# Side-chain swaps in a minibinder against a putative Oscillatoriaceae nucleotidyltransferase

The target is a putative nucleotidyltransferase from Oscillatoriaceae, or possibly one domain of it.

Target sequence: MNELPLTELSTVAPQLHGKIPELKLLILFGSRARGDFQAQSDWDFAVLSDEKLNENSLKNNFHLTLETSNFLSELLGISSDKLDIVQLNRAGALISHFVARDGKLVYERETGEFERFCHRALLEKSDLQKIHHENLTTVHQFLNRWRA

Starting binder sequence: MEEEWEDFDESKKALVELIEEKKKEGPTKEEFEEYVKKLIKAIRYFDPPFYVFLKLVLEKLVEEFYKEQ

In silico complex, binder last:
């Protein structure tokens, strides 16, 4: 029942800056952040990349995800299979909302970055329901056109 | 609207490049499949239409890999 304290994670901030200089935010979210995890639960982290240093392209985002996963796996002694990394630069509105709602700040490159992210990402319940419905409709329409 | 289609095209190109780069490493079937799983994990939280499109592109690239084995 060993939970890694967020304080210990924050002491590695200099290593994160040197290793992944484009990283603006690292946030723990999901069951581990809420405290309702089981021993086998995944570790859910979210990252925000500085687009001035790292072009927001699929290739760059994928490489950042791999670098972050490798760093956390080594630091925490957790298999990369148990780590799930959400890239906030391309994340949908629903997952971004849940990261803002549940998230615990691990690292921010500049003070206030987490607060600004949460302000952008938090949604009202009615907006969540609307976006969920719109996503289902859009996916359904796309699949119908793809099969036609 | 047109900006979205350009982003789809650029992302399709990036997937093709990533798969071609991996194929040049001469991976085993298992190594290739693990790489594809990592790609899917990286994109699955994107906006749903974008994720669906990229997943379908990736499925076709995987099918081509199996035909070449």
């Amino acid at each position: 029942m060993n939970e890694l304290p967020l304080t210990e994670l924050s002491t590695v901030a200099p290593q994160l800056h040197g290793k992944i200089p484009e990283l603006k935010l690292l946030i723990l979210f999901g069951s581990r952040a809420r405290g309702d995890f089981q021993a086998q639960s995944d570790w859910d982290f979210a990252v925000l990349s500085d687009e001035k240093l790292n072009e927001n392209s699929l290739k760059n985002n994928f490489h950042l995800t791999l670098e972050t996963s490798n760093f956390l796996s080594e630091l925490l002694g957790i298999s990369s299979d148990k780590l799930d990394i959400v890239q906030l630069n391309r994340a949908g509105a629903l997952i971004s909302h849940f990261v803002a709602r549940d998230g615990k700040l691990v690292y921010e490159r500049e003070t206030g970055e987490f607060e600004r992210f949460c302000h952008r990402a938090l949604l009202e319940k009615s907006d969540l329901q609307k976006i969920h419905h719109e996503n289902l409709t859009t996916v359904h329409q796309f699949l119908n056109r793809w099969r036609a | 609207m047109e900006e979205e289609w350009e982003d789809f095209d650029e992302s399709k190109k990036a997937l093709v490049e990533l798969i071609e780069e991996k194929k040049k490493e001469g991976p085993t079937k298992e190594e290739f499949e693990e790489y594809v799983k990592k790609l899917i994990k990286a994109i699955r939280y994107f906006d749903p239409p974008f994720y669906v499109f990229l997943k379908l592109v990736l499925e076709k690239l995987v099918e081509e890999f199996y035909k070449e084995q």

All structures and outcomes here come from comparing computed predictions, not from measurement.

## 1. F46Q

F46Q leaves predicted binding about level with the starting design. Binder F46, in the loop between helices 2 and 3, rests against target L58 and R90. Glutamine keeps only the R90 contact, while binder D7 and F50 lose their hold on that arginine. The aromatic ring appears dispensable, but replacing it brings no advantage, and the start remains the working design.

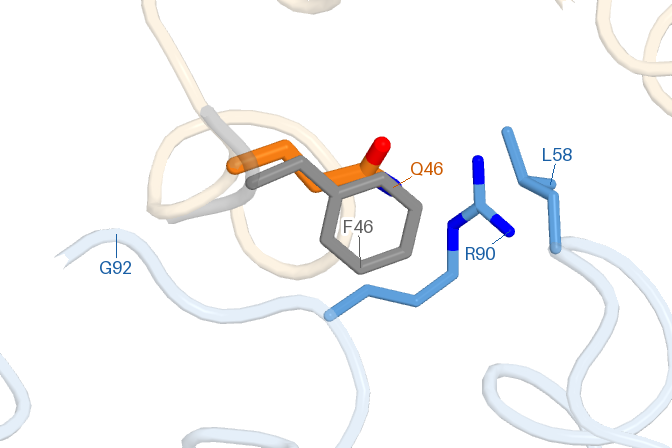
F46Q near target L58, R90 and G92, with the old side chain in gray, the new one in orange and target residues in blue. Each close-up shows one of several predicted models, with close polar atoms joined by dashes; the text follows the consensus of the predictions, so the two can differ.

## 2. A14V + Y45L

A14V + Y45L underperforms in silico and yields no reliable binding mode. In the working design, binder A14 on helix 1 touches target L58. Binder Y45 on helix 2 hydrogen-bonds to target D84, lies against V86 and I95, and forms a main-chain hydrogen bond with G92. Leucine lacks both ring and hydroxyl, a plausible cause, although valine could also crowd position 14. Neither swap is kept.

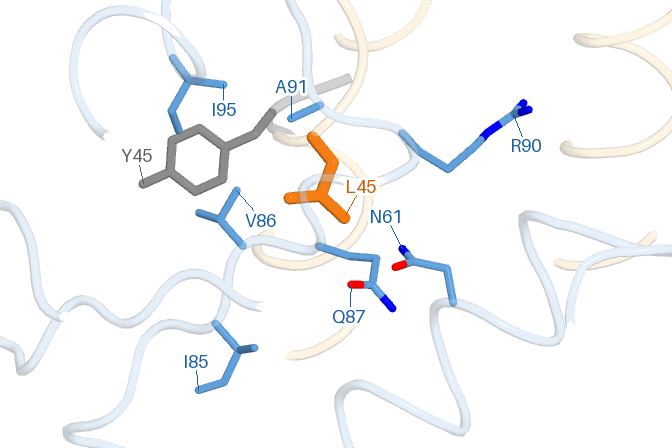
Y45L among target residues including V86, R90, A91 and I95.

## 3. F46H

With F46H, predicted binding is essentially unchanged. Like glutamine, histidine stays against target R90 and gives up L58. Binder P49 gains target F142, while binder F50 leaves R90 and binder V52 leaves target V139 and F142. Position 46 thus seems to tolerate polar side chains that still reach the arginine. The working design retains F46.

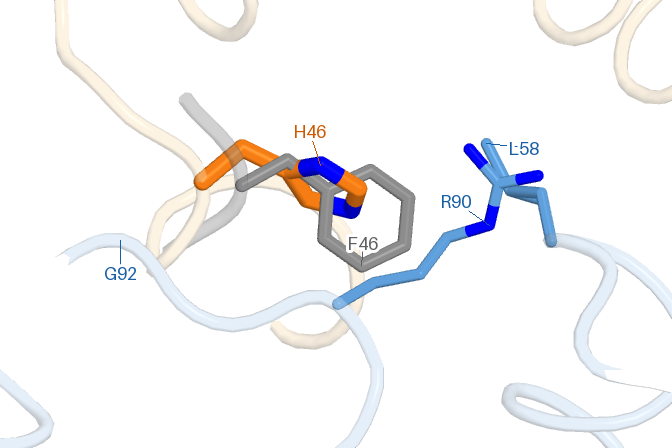
F46H beside target L58, R90 and G92.

## 4. L39I

L39I makes no appreciable difference in silico. Leucine and isoleucine at this helix 2 position both meet target F62, as might be expected of nonpolar isomers facing an aromatic ring. The hydrogen bond from binder Y45 to target D84 disappears without an evident penalty, so that bond alone may not be decisive. L39 stays.

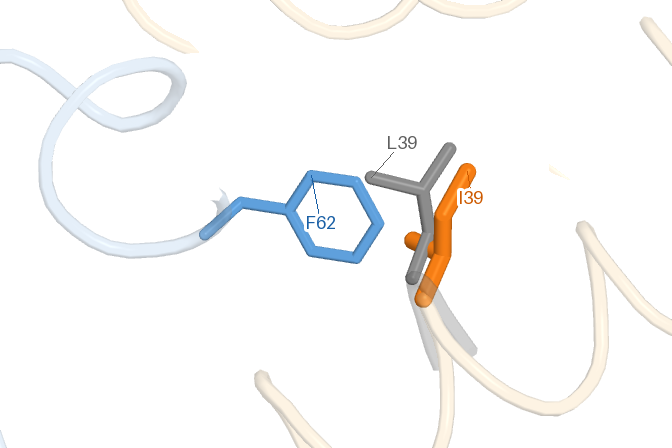
L39I next to target F62.

## 5. K60E

K60E outperforms the working design in silico. Binder K60, on helix 3, only grazes target W146, whereas glutamate settles against it. No salt bridge forms, so the gain may come from the side chain's methylene groups fitting better along the indole ring, or from the reversal of charge. K60E enters the working design.

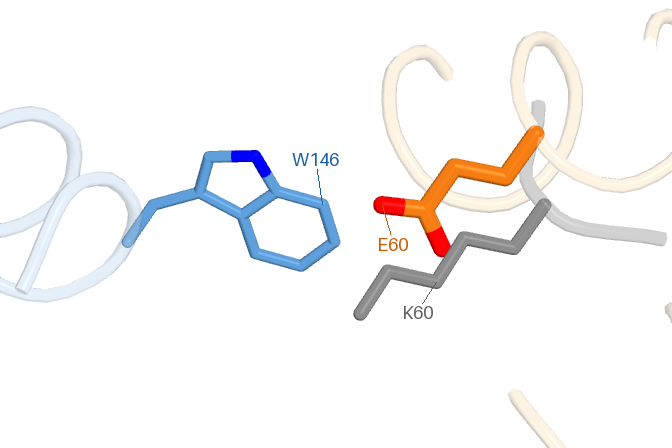
K60E beside target W146.

## 6. E21F + Y45W

For E21F + Y45W, predicted binding is weaker. Binder E21, on helix 1, forms a salt bridge with target K59, while phenylalanine finds no lasting partner. Tryptophan at binder position 45 reproduces the tyrosine's contacts with target D84, V86, I95 and G92. The lost charge pair is therefore the likelier cause, though a cost from the larger ring cannot be excluded. Both swaps are dropped.

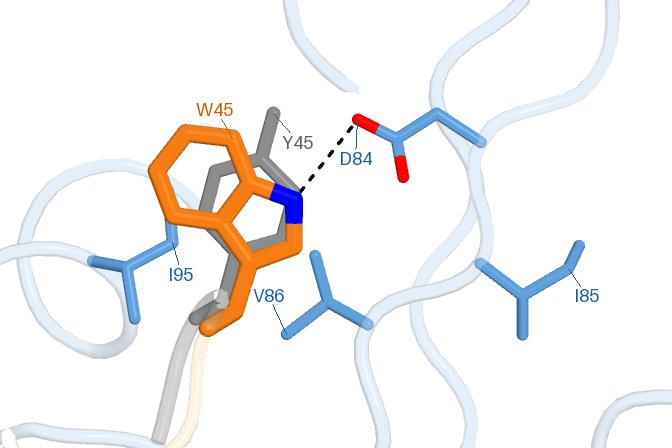
Y45W with target D84, I85, V86 and I95.

## 7. E59R

E59R is a poorer predicted binder than the working design. Neither glutamate nor arginine at this helix 3 position engages the target consistently, though binder W5 loses its contact with target F142. Local contacts do not explain the result. Together with K60E, it may indicate that this end of the helix is better off negatively charged. The binder keeps E59.

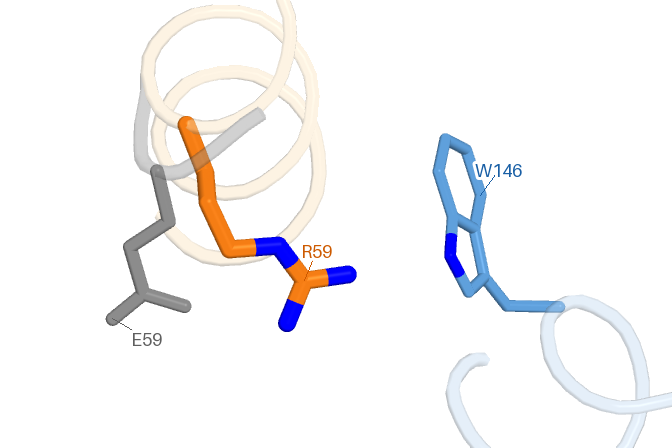
E59R in the vicinity of target W146.

## 8. F8I + L18E

With F8I + L18E, the modelled interface deteriorates sharply, and the binder can no longer be placed with confidence. Both positions lie on helix 1, where binder F8 contacts target F142 and binder L18 lies against target K59 and F62. Isoleucine removes an aromatic contact, and glutamate would bring a charge up to the F62 ring. Either could be costly, and neither is adopted.

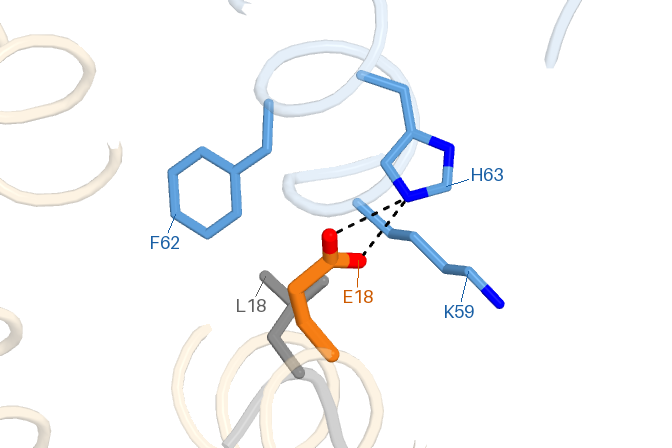
L18E near target K59, F62 and H63.

## 9. R44K

R44K is predicted to bind more weakly, with an uncertain binding mode. Binder R44, on helix 2, forms a salt bridge with D84 on a target strand. Lysine keeps the charge but is shorter and lacks the flat guanidinium group that can grip both oxygens of a carboxylate. This suggests that reach and geometry matter alongside charge. R44 is retained.

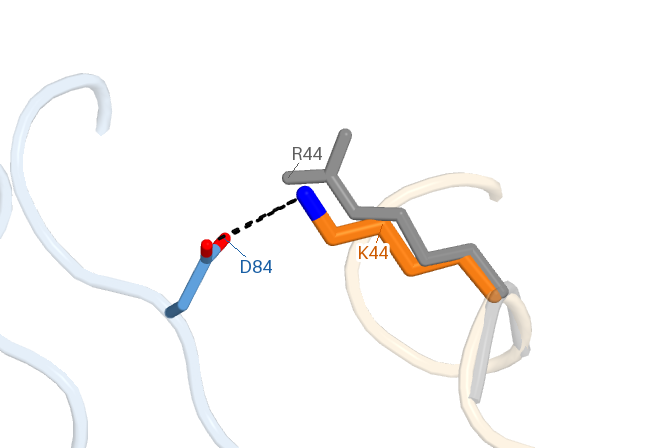
R44K opposite target D84.

## 10. L18D + K38L

L18D + K38L underperforms by a wide margin in silico, leaving no dependable bound structure. In the working design, binder L18 and K38 both touch target F62, from helices 1 and 2 respectively. Aspartate is short and charged, a poor substitute for leucine against an aromatic ring. The result echoes the L18E candidate, but K38L may also contribute. The pair is discarded.

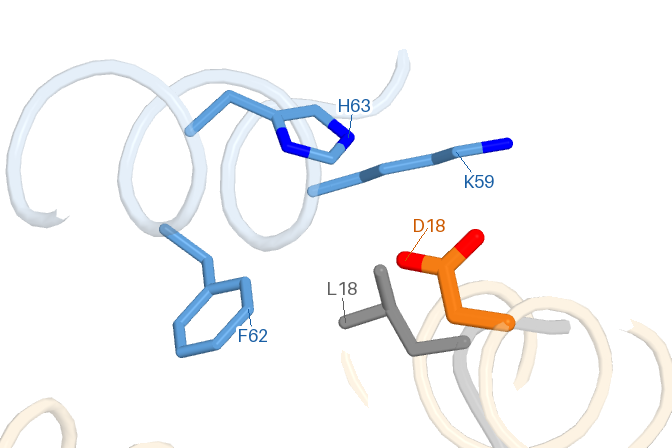
L18D laid onto the earlier design's pose, with target K59, F62 and H63.

## 11. E21D + E34M

E21D + E34M is a poorer predicted binder, and its placement on the target is unresolved. Aspartate preserves the charge of binder E21 but may be too short to maintain the salt bridge to target K59. Binder E34, on helix 2, lies near the similarly negative target D81, so methionine might be expected to relieve repulsion. Any such benefit fails to carry the pair, and the working design is unchanged.

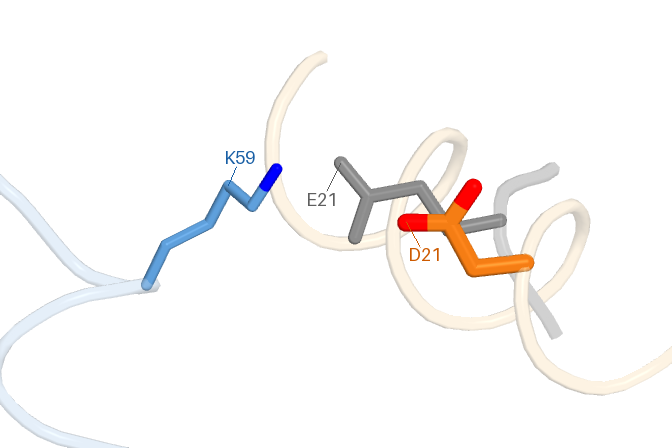
E21D opposite target K59.

## 12. D7L

D7L makes predicted binding much weaker, and no convincing complex emerges. Binder D7, on helix 1, forms a salt bridge with R90 in a target loop, which leucine cannot do. That bridge also vanished with F46Q at no evident cost, so its loss is probably only part of the explanation. A nonpolar side chain may itself be unwelcome beside the arginine. D7 stays.

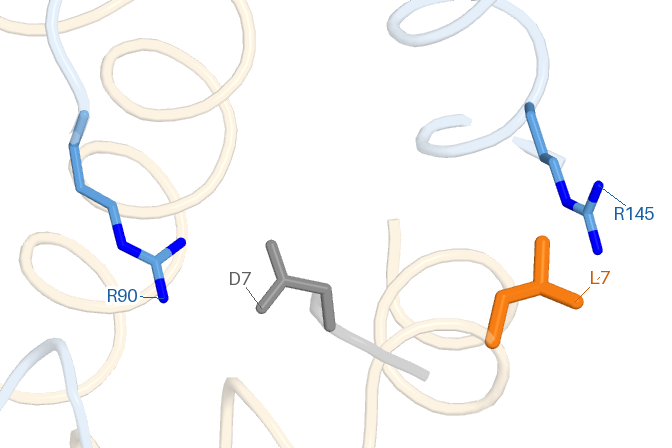
D7L laid onto the earlier design's pose, with target R90 and R145.

## 13. L18F + E60L

L18F + E60L is a far poorer predicted binder, with no well-defined position on the target. Phenylalanine keeps binder position 18 nonpolar but may be too bulky for the space by target K59 and F62. Leucine at binder position 60 removes the glutamate that lies against target W146. Acidic and aromatic replacements of L18 have now both fared badly, though always alongside another swap. Neither change is carried forward.

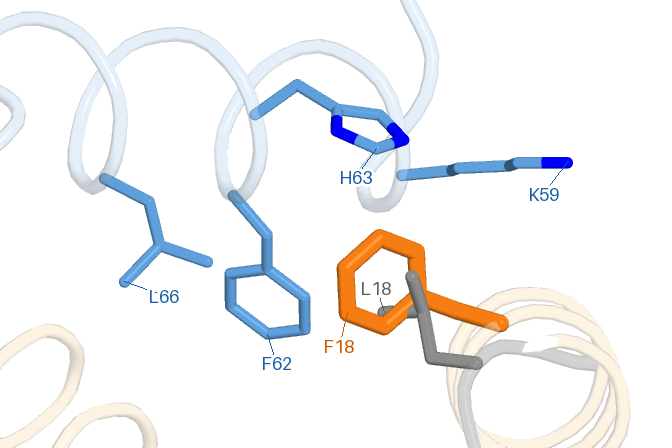
L18F among target K59, F62, H63 and L66.

## 14. Y45F + L56G

With Y45F + L56G, predicted binding is far weaker and the docking is unreliable. Phenylalanine lacks the hydroxyl that lets binder Y45 hydrogen-bond to target D84. Glycine removes the side chain of binder L56 from target W146 and may also destabilize helix 3. Because the L39I candidate tolerated losing that hydrogen bond, L56G is the stronger suspect, although the effects are not separated. Both swaps are set aside.

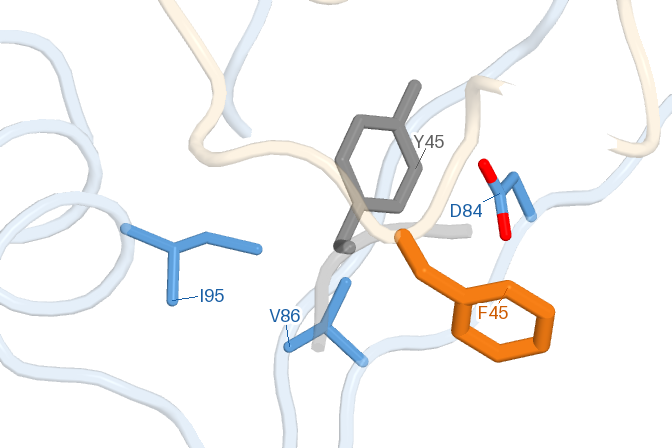
Y45F with target D84, V86 and I95.

## 15. L56Y

L56Y underperforms the working design in silico. Tyrosine maintains the leucine's contact with target W146 and adds a hydrogen bond to it, while binder F50 loses target R90. An extra hydrogen bond thus does not guarantee a gain: the larger, more polar side chain may fit this site less well. L56 is kept.

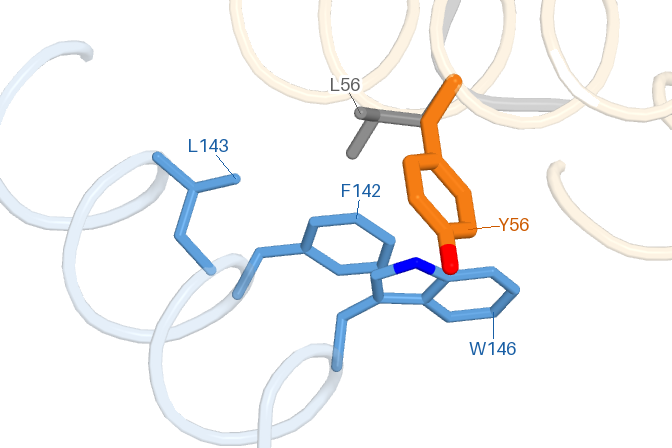
L56Y beside target F142, L143 and W146.

## 16. L56K

L56K is predicted to bind much more weakly, and no trustworthy arrangement of the two chains results. Lysine would put a charge where binder L56 meets target W146, near the nonpolar F142 and L143. With the glycine and tyrosine candidates, this suggests that the site prefers a medium-sized hydrophobic side chain. The working design again keeps L56.

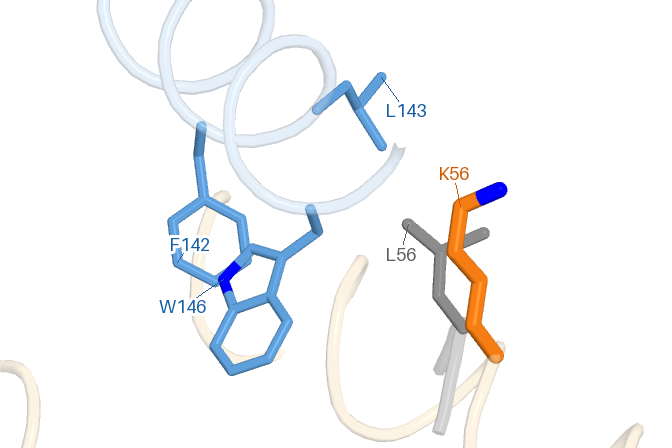
L56K beside target F142, L143 and W146.

## 17. E4M + F50L

With E4M + F50L, the modelled interface improves. Binder E4, early in helix 1, has no persistent target contact, whereas methionine reaches target T138. On helix 3, leucine only brushes target R90, against which binder F50 had rested.

Elsewhere, binder S11 gains a hydrogen bond to R90 and binder L56 gains target F142, while binder F8 loses F142 and binder L15 loses target L58. Methionine may extend the nonpolar surface, and the smaller leucine may let R90 resettle, but neither effect is isolated. Both swaps join the working design.

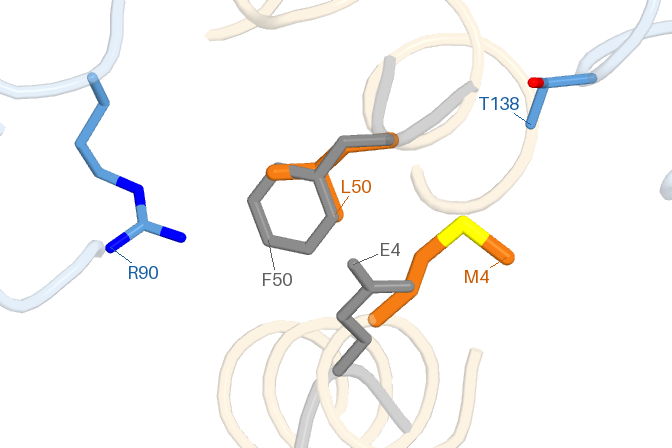
E4M + F50L with target R90 and T138.

## 18. A42I + F53V

A42I + F53V is predicted to bind more tightly than the working design. On helix 2, binder A42 touches only target F62, whereas isoleucine also reaches T65 and L66. On helix 3, valine keeps the contacts of binder F53 with target F142 and W146 despite its smaller size.

Binder M1 gains target Q141 and F142, and binder M4 also meets F142, while binder Y35, K38 and L39 leave target F62. Isoleucine plausibly fills spare room, and valine may let the start of helix 1 approach the target. The credit belongs to the pair, and both are carried forward.

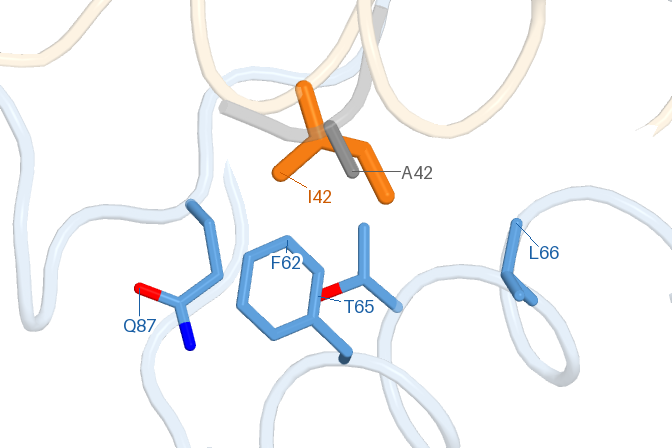
A42I among target F62, T65, L66 and Q87.

## 19. D9E

D9E is a better predicted binder than the working design. Neither acid at this helix 1 position holds a target contact. Binder V53 gains target L143, while binder E10 loses a salt bridge to target R90 and binder Y35 loses target L66. These shifts do not clearly explain the gain, which may instead reflect glutamate's greater helix propensity. D9E is kept.

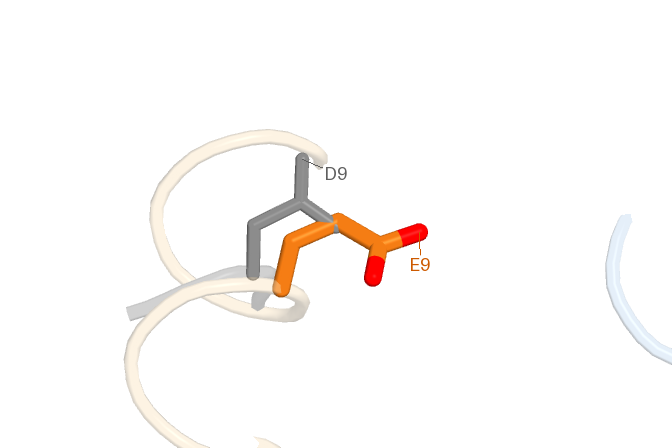
D9E, with no target residue close enough to be drawn.

## The resulting design

The best design combines E4M + D9E + A42I + F50L + F53V + K60E. Its predicted binding is far stronger than that of the start, and its interface is modelled with confidence.

Final binder sequence: MEEMWEDFEESKKALVELIEEKKKEGPTKEEFEEYVKKLIKIIRYFDPPLYVVLKLVLEELVEEFYKEQ

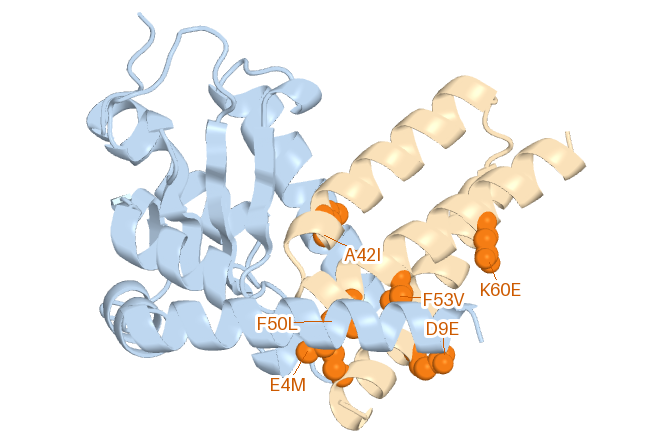
The final complex, with the target in pale blue, the binder in pale orange and the side chains that differ from the start as orange spheres.

## What the predictions favor for this target

The predictions favor well-fitted nonpolar side chains on two helical patches of the target. Around target F62, T65 and L66, leucine at binder position 18 and isoleucine at 42 are preferred. Around target F142, L143 and W146, the final binder presents M4, W5, F8, V53 and L56, with E60 against W146. Bigger is not always better: leucine outperforms tyrosine at 56, and the smaller L50 and V53 each belong to an improving pair.

At the target strand carrying D84 and V86, the predictions favor arginine at binder position 44 and a hydrogen-bonding aromatic, here tyrosine, at 45. They also favor glutamate at binder position 21 opposite target K59, aspartate over leucine at 7, and glutamate at 9 and 59, away from direct contact. Binder position 46 tolerates glutamine or histidine, and 39 tolerates isoleucine.

The clearest swaps to avoid are D7L and L56K, followed by R44K, L56Y and E59R. Acids or phenylalanine at binder position 18, glycine at 56, and shortening or neutralizing E21 also look unfavorable in silico, though that evidence comes only from paired swaps.